The target is a DUF11 domain-containing protein from Moraxella: MTVSPPQTPQQGSSAGIWSVVNAFIVQNINGQETLTPINADTTVKSGDTLEYQGLFTNNSPERVRSMEVTLSIADGLVLVGGIHPKFPHATIDGSRFTRSPIRANIGGQVQELPLSDYKALRWTLEDIGIGGTSVVKYRARLK

The starting binder is an antibody Fv: VH: EVQLQQSGAELVKPGASVKLSCTASGFTLTDYLLHWVKQRPEQGLEWIGRIFPLRGDIKYDPKFQGKATITADTSSNSAYLQLSSLTSEDTAVYYCSRIKDVIGLLYWGQGTLVTVSA VL: DIQMTQSPSSLSASLGGKVTITCKASQDIFLVLAWYQHKPGKGPRLLIHYATTLLPGIPSRFSGSGSGRDYSFSISNLEPEDIATYYCLQELSGRTFGGGTKLEIK

Here is the predicted structure of the unmutated complex.
């Protein structure tokens, strides 16, 4: 997901899955985290930490047993953490997804790749009840 | 314009049952989850449950399981709340409500007062 | 089962003043929380959804904030029409109202 103003959810056609991705500036005020919505009039500065939240609501008559959600990390952003749910699949090349944390053999030693190499995150959301809402999120820094 | 019209006030005896109606206009009931909410002056607002009328899928708050029965009639664009084995604790105003789009109960009926009195 | 603890249960304030109401959830609710105004003889009125977003037509003197489990609602420049009971509602899993806050103006 690129840095963009929060969008209103698309109106569900009758009884479908409704989705929205919202973006926030993460601020710490006296040790208290505060999430400030990003909209068309919001200025975001280099070095700001942003939180992206994907909201998925099952407004259908049936449970959603399994649904796959992929959020990209735009070229101007660096993934820094705040990943929920934990241990999504991730990609460093845009095509092959591997369960995070991604490890590679470098010089004969297995090492975790830094989050800054990640280009997208993919979750499998399970058992989304009727009328239920599932949330995915991550935090990234604007370069 | 989205509207929810509820049936008139009810005066009922303990042990009886009552059935309240909520009729939608300006939208098709089968397209949305419809919620029921109980309001008592000293207890505040309580969520009773909701129905998805297309399939008749219903969920209740555990406190209302066995007390409340939610139904719908898609041909009349109406939903119903039946309350059984009435006691003084059931004296309240009952609202039906529809969500905005993803979250938020935005559209509300005018409420129906149920008074349980011997 | 998500519990909502709303504080205070009642409030008395002067016209033109500011009040703050809090709700604490038993678990993270990821901003999936709304604030309602309820006046006798009327249905509840949705003021704020997704914790911070005012509905169209709601005056900017109403505000909401928070994250995680902890959420706040404020009214500044209090006016006589603000006399009401206010509720938070979590919508992440089921629906749970807070216990309500009765606002009176002296």
């Amino acid at each position: 997901m690129t840095v963009s103003p929060p969008q209103t959810p698309q109106q569900g056609s009758s009884a479908g899955i409704w989705s929205v991705v919202n973006a926030f500036i993460v601020q710490n005020i006296n040790g208290q985290e505060t999430l400030t919505p990003i909209n068309a009039d919001t200025t975001v500065k280099s070095g700001d930490t942003l939180e992206y939240q994907g909201l998925f609501t099952n407004n259908s008559p049936e449970r959603v047993r399994s649904m796959e959600v992929t959020l990209s990390i735009a070229d101007g952003l660096v993934l820094v953490g705040g990943i929920h749910p934990k241990f999504p699949h991730a990609t460093i090349d845009g095509s092959r997804f591997t369960r995070s944390p991604i490890r590679a053999n470098i010089g004969g030693q297995v090492q975790e790749l830094p989050l800054s190499d990640y280009k997208a995150l993919r979750w499998t959301l399970e058992d989304i009840g009727i009328g239920g809402t599932s949330v995915v999120k991550y935090r990234a820094r604007l370069k | 314009e989205v509207q929810l019209q509820q049936s008139g006030a009810e005066l009922v005896k303990p042990g009886a049952s009552v059935k309240l109606s909520c009729t939608a206009s300006g939208f098709t009931l089968t397209d949305y989850l419809l919620h029921w909410v109980k309001q008592r002056p000293e207890q505040g607002l309580e969520w009773i449950g909701r129905i998805f009328p297309l399939r008749g899928d219903i969920k209740y708050d555990p406190k209302f399981q066995g007390k409340a029965t939610i139904t719908a009639d898609t041909s009349s664009n109406s939903a119903y709340l039946q309350l059984s084995s009435l006691t003084s604790e059931d004296t309240a105003v009952y609202y039906c409500s529809r969500i905005k789009d993803v979250i938020g109960l935005l559209y509300w009926g005018q409420g129906t007062l149920v008074t349980v009195s011997a | 089962d998500i519990q909502m603890t709303q504080s205070p249960s009642s409030l008395s304030a002067s016209l033109g003043g500011k009040v703050t109401i809090t709700c604490k959830a038993s678990q993270d609710i990821f901003l999936v929380l709304a604030w309602y105004q309820h006046k006798p003889g009327k249905g509840p009125r949705l003021l704020i959804h997704y914790a911070t977003t005012l509905l169209p037509g709601i005056p900017s003197r109403f505000s909401g904030s928070g994250s995680g489990r902890d959420y706040s609602f404020s009214i500044s420049n209090l006016e006589p029409e603000d006399i009401a009971t206010y509720y938070c509602l979590q919508e992440l899993s089921g629906r749970t109202f807070g216990g309500g806050t009765k606002l009176e103006i002296k």

The site spans target strands, including W18, F24, L55 and V135, and loop residues such as P61, H84 and I130. The antibody's heavy chain (HC) and light chain (LC) are each numbered sequentially. All structures and binding outcomes here are computed predictions, not measurements. Each mutant is compared with the working design, initially the starting Fv.

## Mutant 1

What does LC F30Y do in CDR-L1?

Computed binding drops sharply. The phenylalanine rests against target H84, V135 and K137, whereas the mutant cannot be placed reliably. The added hydroxyl may be hard to accommodate there.

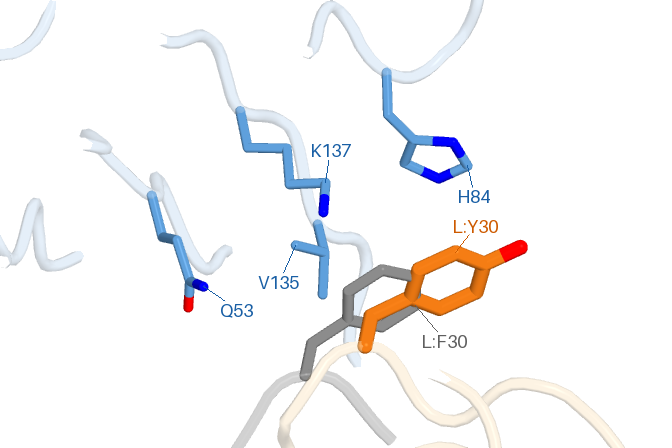
LC F30Y is shown with the old side chain gray, the new one orange, and target Q53, H84, V135 and K137 blue. Dashes in these pictures mark polar contacts in a single prediction; the discussion ignores those that don't recur across predictions.

## Mutant 2

How does HC L33W fare with LC L31D?

The mutant is expected to be a much weaker binder. HC L33 only grazes target G131, while LC L31 lies against target F24. No dependable complex emerges after the change. Either charge beside an aromatic ring or tryptophan's bulk could be responsible.

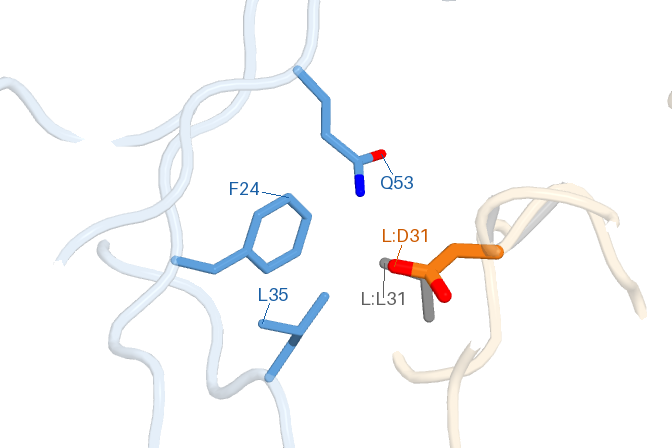
LC L31D is overlaid on the earlier design's pose, beside target F24, L35 and Q53.

## Mutant 3

What follows from HC L33I with LC Y50R?

Computed binding holds steady, and the starting design stays. LC 50 trades packing on target L55 for glancing contact with V20 and N22, and HC I33 brushes target N59, I130 and G131. New packing, of HC F52 on target N59 and LC L31 on target L35, may offset the lost ring.

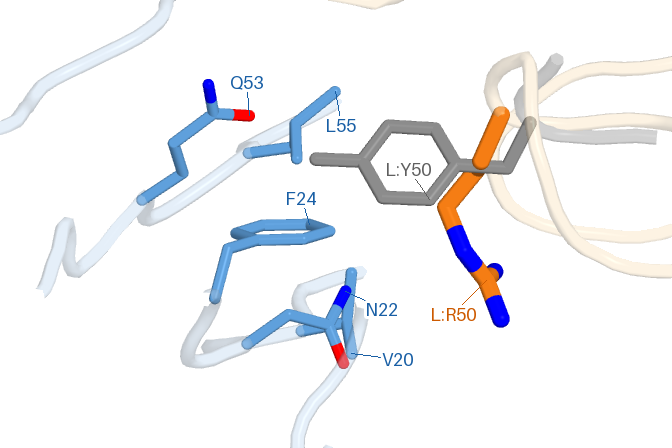
LC Y50R appears with target V20, N22, F24, Q53 and L55.

## Mutant 4

How does CDR-H3 respond to HC I103P?

The substitution is expected to reduce affinity greatly, leaving the binding mode uncertain. Isoleucine scarcely reaches target T133, so lost contact explains little. Proline may instead distort the loop's backbone.

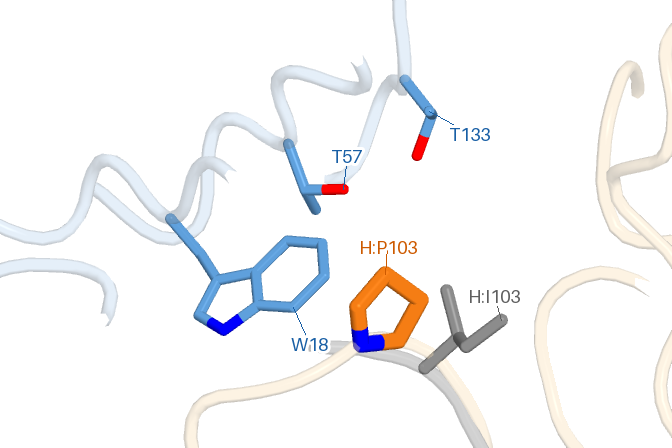
HC I103P is drawn with target W18, T57 and T133.

## Mutant 5

What is the effect of HC D57Y/V102H?

The pair is expected to enhance affinity, and this becomes the working design. HC Y57 keeps the aspartate's contact with target I130 and adds P61, both plausible partners for a ring. HC H102 stays against target W18 but gives up T57. Elsewhere, LC Y50 gains a hydrogen bond to target N22, and HC D101 stops packing on target W18. Neither substitution can be credited alone.

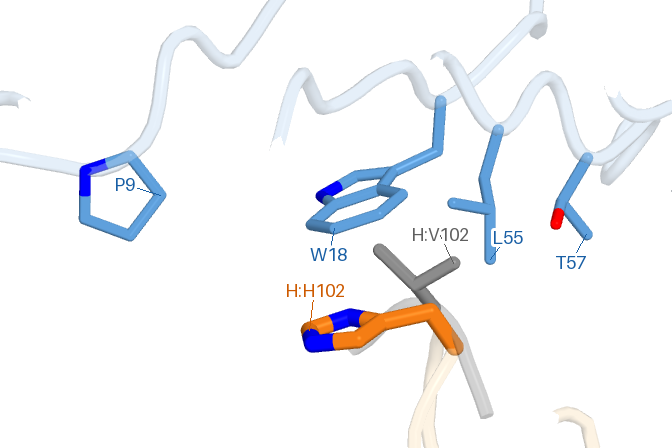
HC V102H is shown among target P9, W18, L55 and T57.

## Mutant 6

What happens with LC L92V in CDR-L3?

Computed binding goes down steeply, and no trustworthy pose results. In the working design, the leucine only skims target T133 and V135, so its contacts do not account for so large a loss.

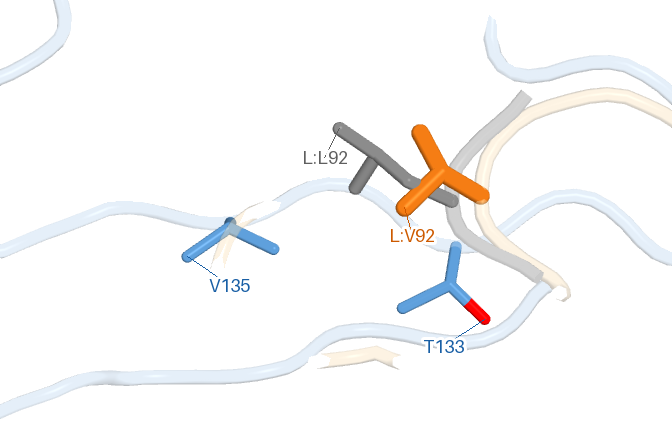
LC L92V appears beside target T133 and V135.

## Mutant 7

How do HC Y57L and LC Y50T act together?

They are expected to make a far weaker binder, whose placement is unresolved. HC Y57 covers target P61 and I130. LC Y50 packs against target N22, F24 and L55 and hydrogen-bonds to N22 and Q53. Threonine is probably too short to span that patch, though its effect is not isolated.

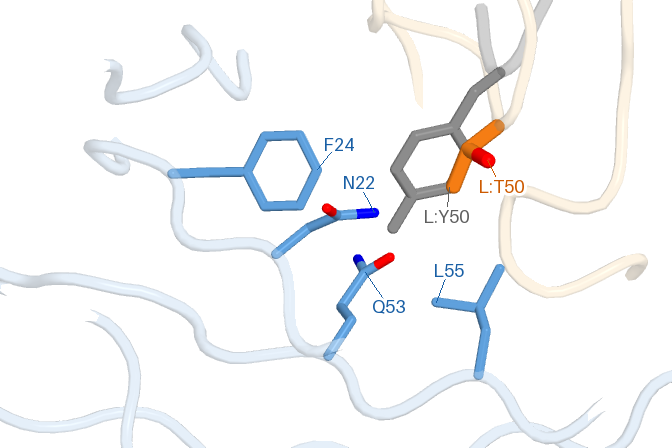
LC Y50T is drawn with target N22, F24, Q53 and L55.

## Mutant 8

What about HC R55Y with LC Y50V?

Predicted affinity falls a long way, with no reliable complex. The pair removes both the arginine, which touches target P61 and forms a salt bridge with E62, and the ring and hydroxyl of LC Y50. Either loss could contribute.

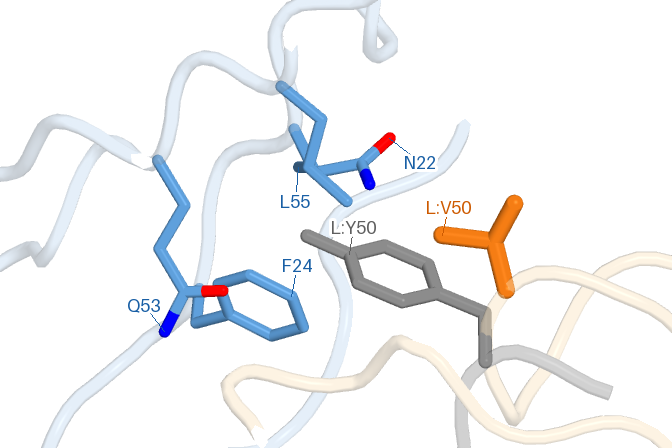
LC Y50V is shown with target N22, F24, Q53 and L55.

## Mutant 9

Where does HC L54F with LC L92G lead?

Computed binding is much lower, and the pose is uncertain. HC L54 leans on target P61, where phenylalanine might crowd. LC L92 makes only marginal contact with target T133 and V135, but glycine might loosen its loop.

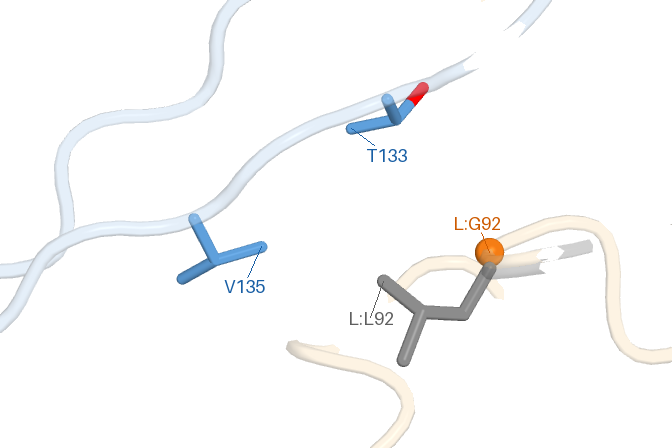
LC L92G is overlaid on the earlier design's pose, near target T133 and V135.

## Mutant 10

What does HC L54I change in CDR-H2?

The mutant is expected to be a stronger binder and becomes the working design. Both isomers pack against target P61, so the contacts leave the gain unexplained. Branching nearer the backbone may suit the loop.

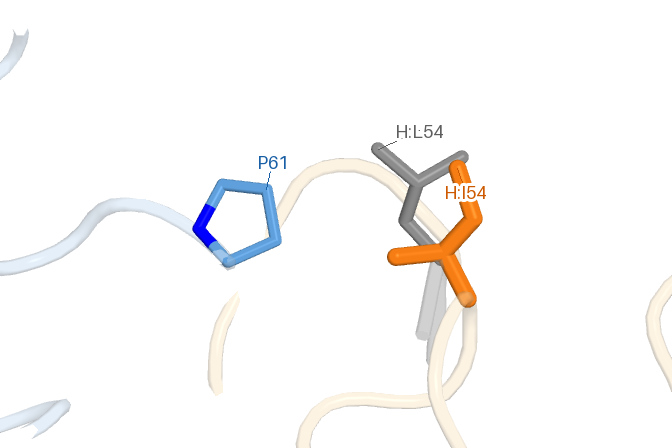
HC L54I appears next to target P61.

## Mutant 11

How does HC I103P fare alongside LC V32L?

The pair is expected to reduce affinity. LC 32 goes from brushing target L55 and T133 to packing on them, and LC S67 and S72 gain hydrogen bonds to target E33 and Q32, respectively. HC 103 has no lasting contact before or after, but neighboring H102 loses its hydrogen bond to target W18, again suggesting that proline disturbs CDR-H3.

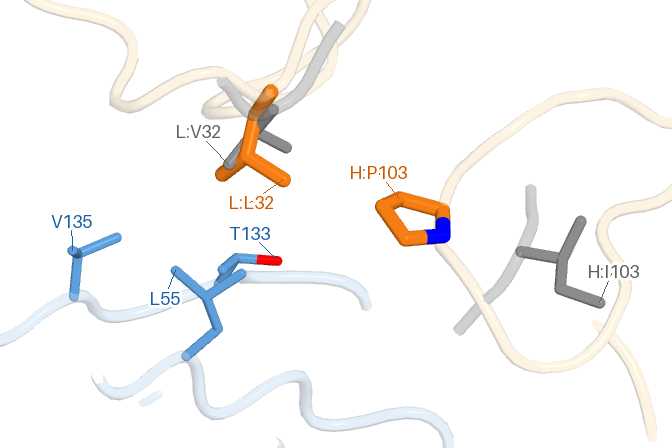
LC V32L and HC I103P are drawn with target L55, T133 and V135.

## Mutant 12

What results from LC V32L/L55E?

Computed binding goes up, and both substitutions join the working design. Valine only grazes target L55 and T133, while the longer leucine settles against T133, perhaps filling spare room. LC 55 makes no consistent target contact in either form. LC T52 gains packing on target P37, and HC D101 loses a backbone hydrogen bond to target N59. Each substitution's share is unknown.

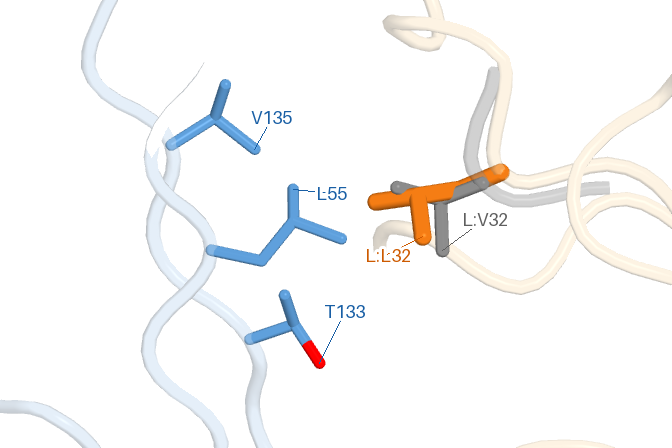
LC V32L is shown beside target L55, T133 and V135.

## Mutant 13

What do HC Y32H and LC L31I do together?

The mutant is expected to be a weaker binder. HC 32 stays off the interface, and LC 31 still meets target F24 and L35. However, LC Y50 loses its packing on target N22 and F24 and its hydrogen bond to Q53, so the cost may be indirect.

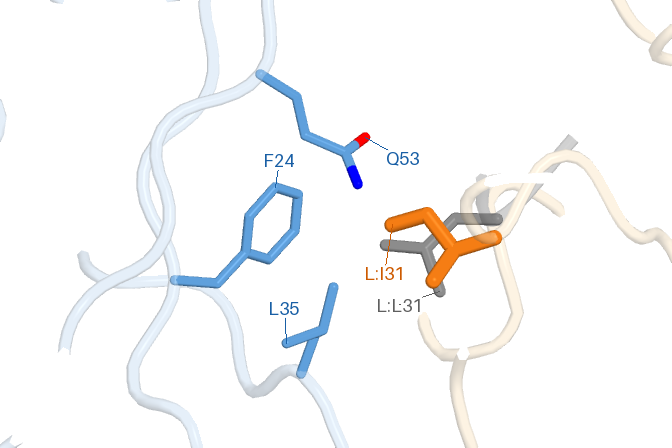
LC L31I appears with target F24, L35 and Q53.

## Mutant 14

How does HC D31N with LC F30W turn out?

It is expected to reduce affinity severely, and no convincing pose remains. HC D31 has no stable target contact, whereas LC F30 sits against target H84, V135 and K137. Together with mutant 1, this suggests little room for anything larger than phenylalanine.

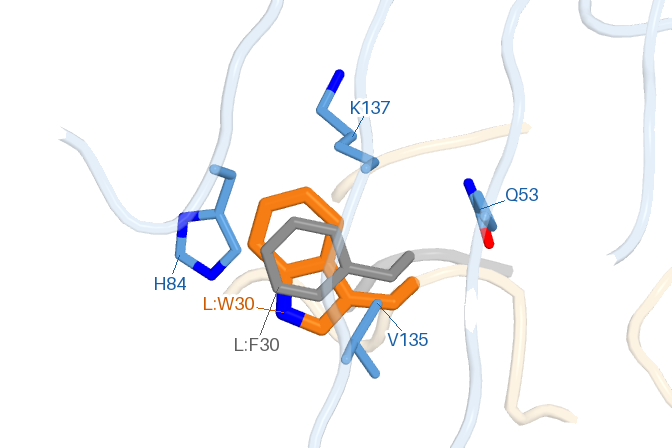
LC F30W is drawn with target Q53, H84, V135 and K137.

## Mutant 15

What is the outcome of HC R55G/D101S?

Computed binding is about unchanged, so the working design stays. Glycine gives up packing on target P61 and the salt bridge to E62. HC 101 goes from light contact with target N59 to a backbone hydrogen bond. Either that compensates or the arginine contributes little.

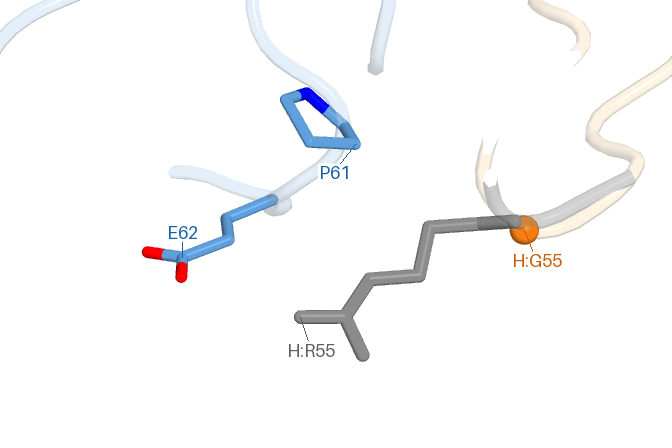
HC R55G is shown near target P61 and E62.

## Mutant 16

How does HC Y57L/D101N compare?

It is expected to be a comparable binder and is not adopted. The tyrosine contacts target I130, and leucine reaches both I130 and P61. HC 101 still just brushes target N59, while HC R55 loses its salt bridge. Leucine's apparent acceptability here points toward LC Y50T as the main problem in mutant 7.

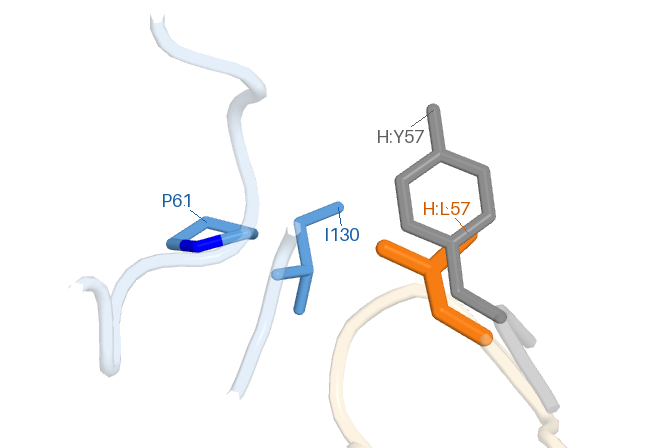
HC Y57L appears beside target P61 and I130.

## The final design

Mutant 12 is the best overall, carrying HC L54I/D57Y/V102H and LC V32L/L55E. It is expected to be a much stronger binder than the starting Fv, and its interface is modelled with confidence.

Its sequence is: VH: EVQLQQSGAELVKPGASVKLSCTASGFTLTDYLLHWVKQRPEQGLEWIGRIFPIRGYIKYDPKFQGKATITADTSSNSAYLQLSSLTSEDTAVYYCSRIKDHIGLLYWGQGTLVTVSA VL: DIQMTQSPSSLSASLGGKVTITCKASQDIFLLLAWYQHKPGKGPRLLIHYATTLEPGIPSRFSGSGSGRDYSFSISNLEPEDIATYYCLQELSGRTFGGGTKLEIK

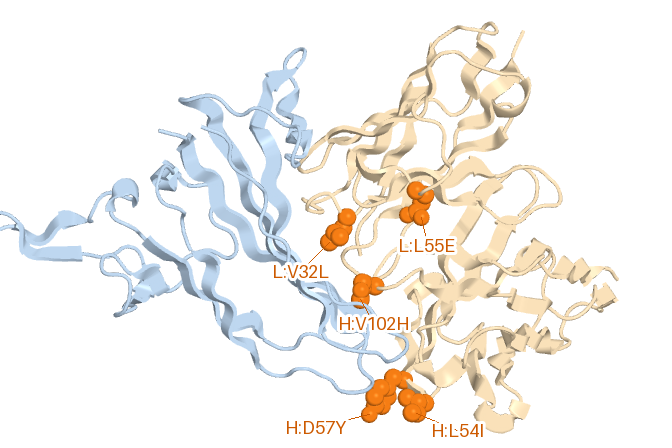
The final complex shows the target in pale blue, the binder in pale orange and the side chains that differ from the start as orange spheres.

## What the target wants

In the heavy chain, the predictions favor nonpolar and aromatic surface around target P61 and I130: HC F52, I54 and Y57, with leucine a plausible alternative at 57. HC R50 hydrogen-bonds to the backbone of target I130, and HC H102 offers target W18 both packing and a hydrogen bond. The salt bridge to target E62 appears dispensable.

In the light chain, they favor phenylalanine at LC 30 against target H84, V135 and K137, and leucines at LC 31 and 32 against target F24, L35 and T133. Tyrosine at LC 50 covers target N22, F24 and L55 and bonds to Q53. Framework residues LC G66, S67 and D70 add hydrogen bonds along target Q32 to L35.

The predictions disfavor larger rings at LC 30, smaller residues at LC 92 and proline at HC 103. On evidence from paired substitutions only, they also argue against aspartate or isoleucine at LC 31 and short branched residues at LC 50, where the longer arginine seems tolerated.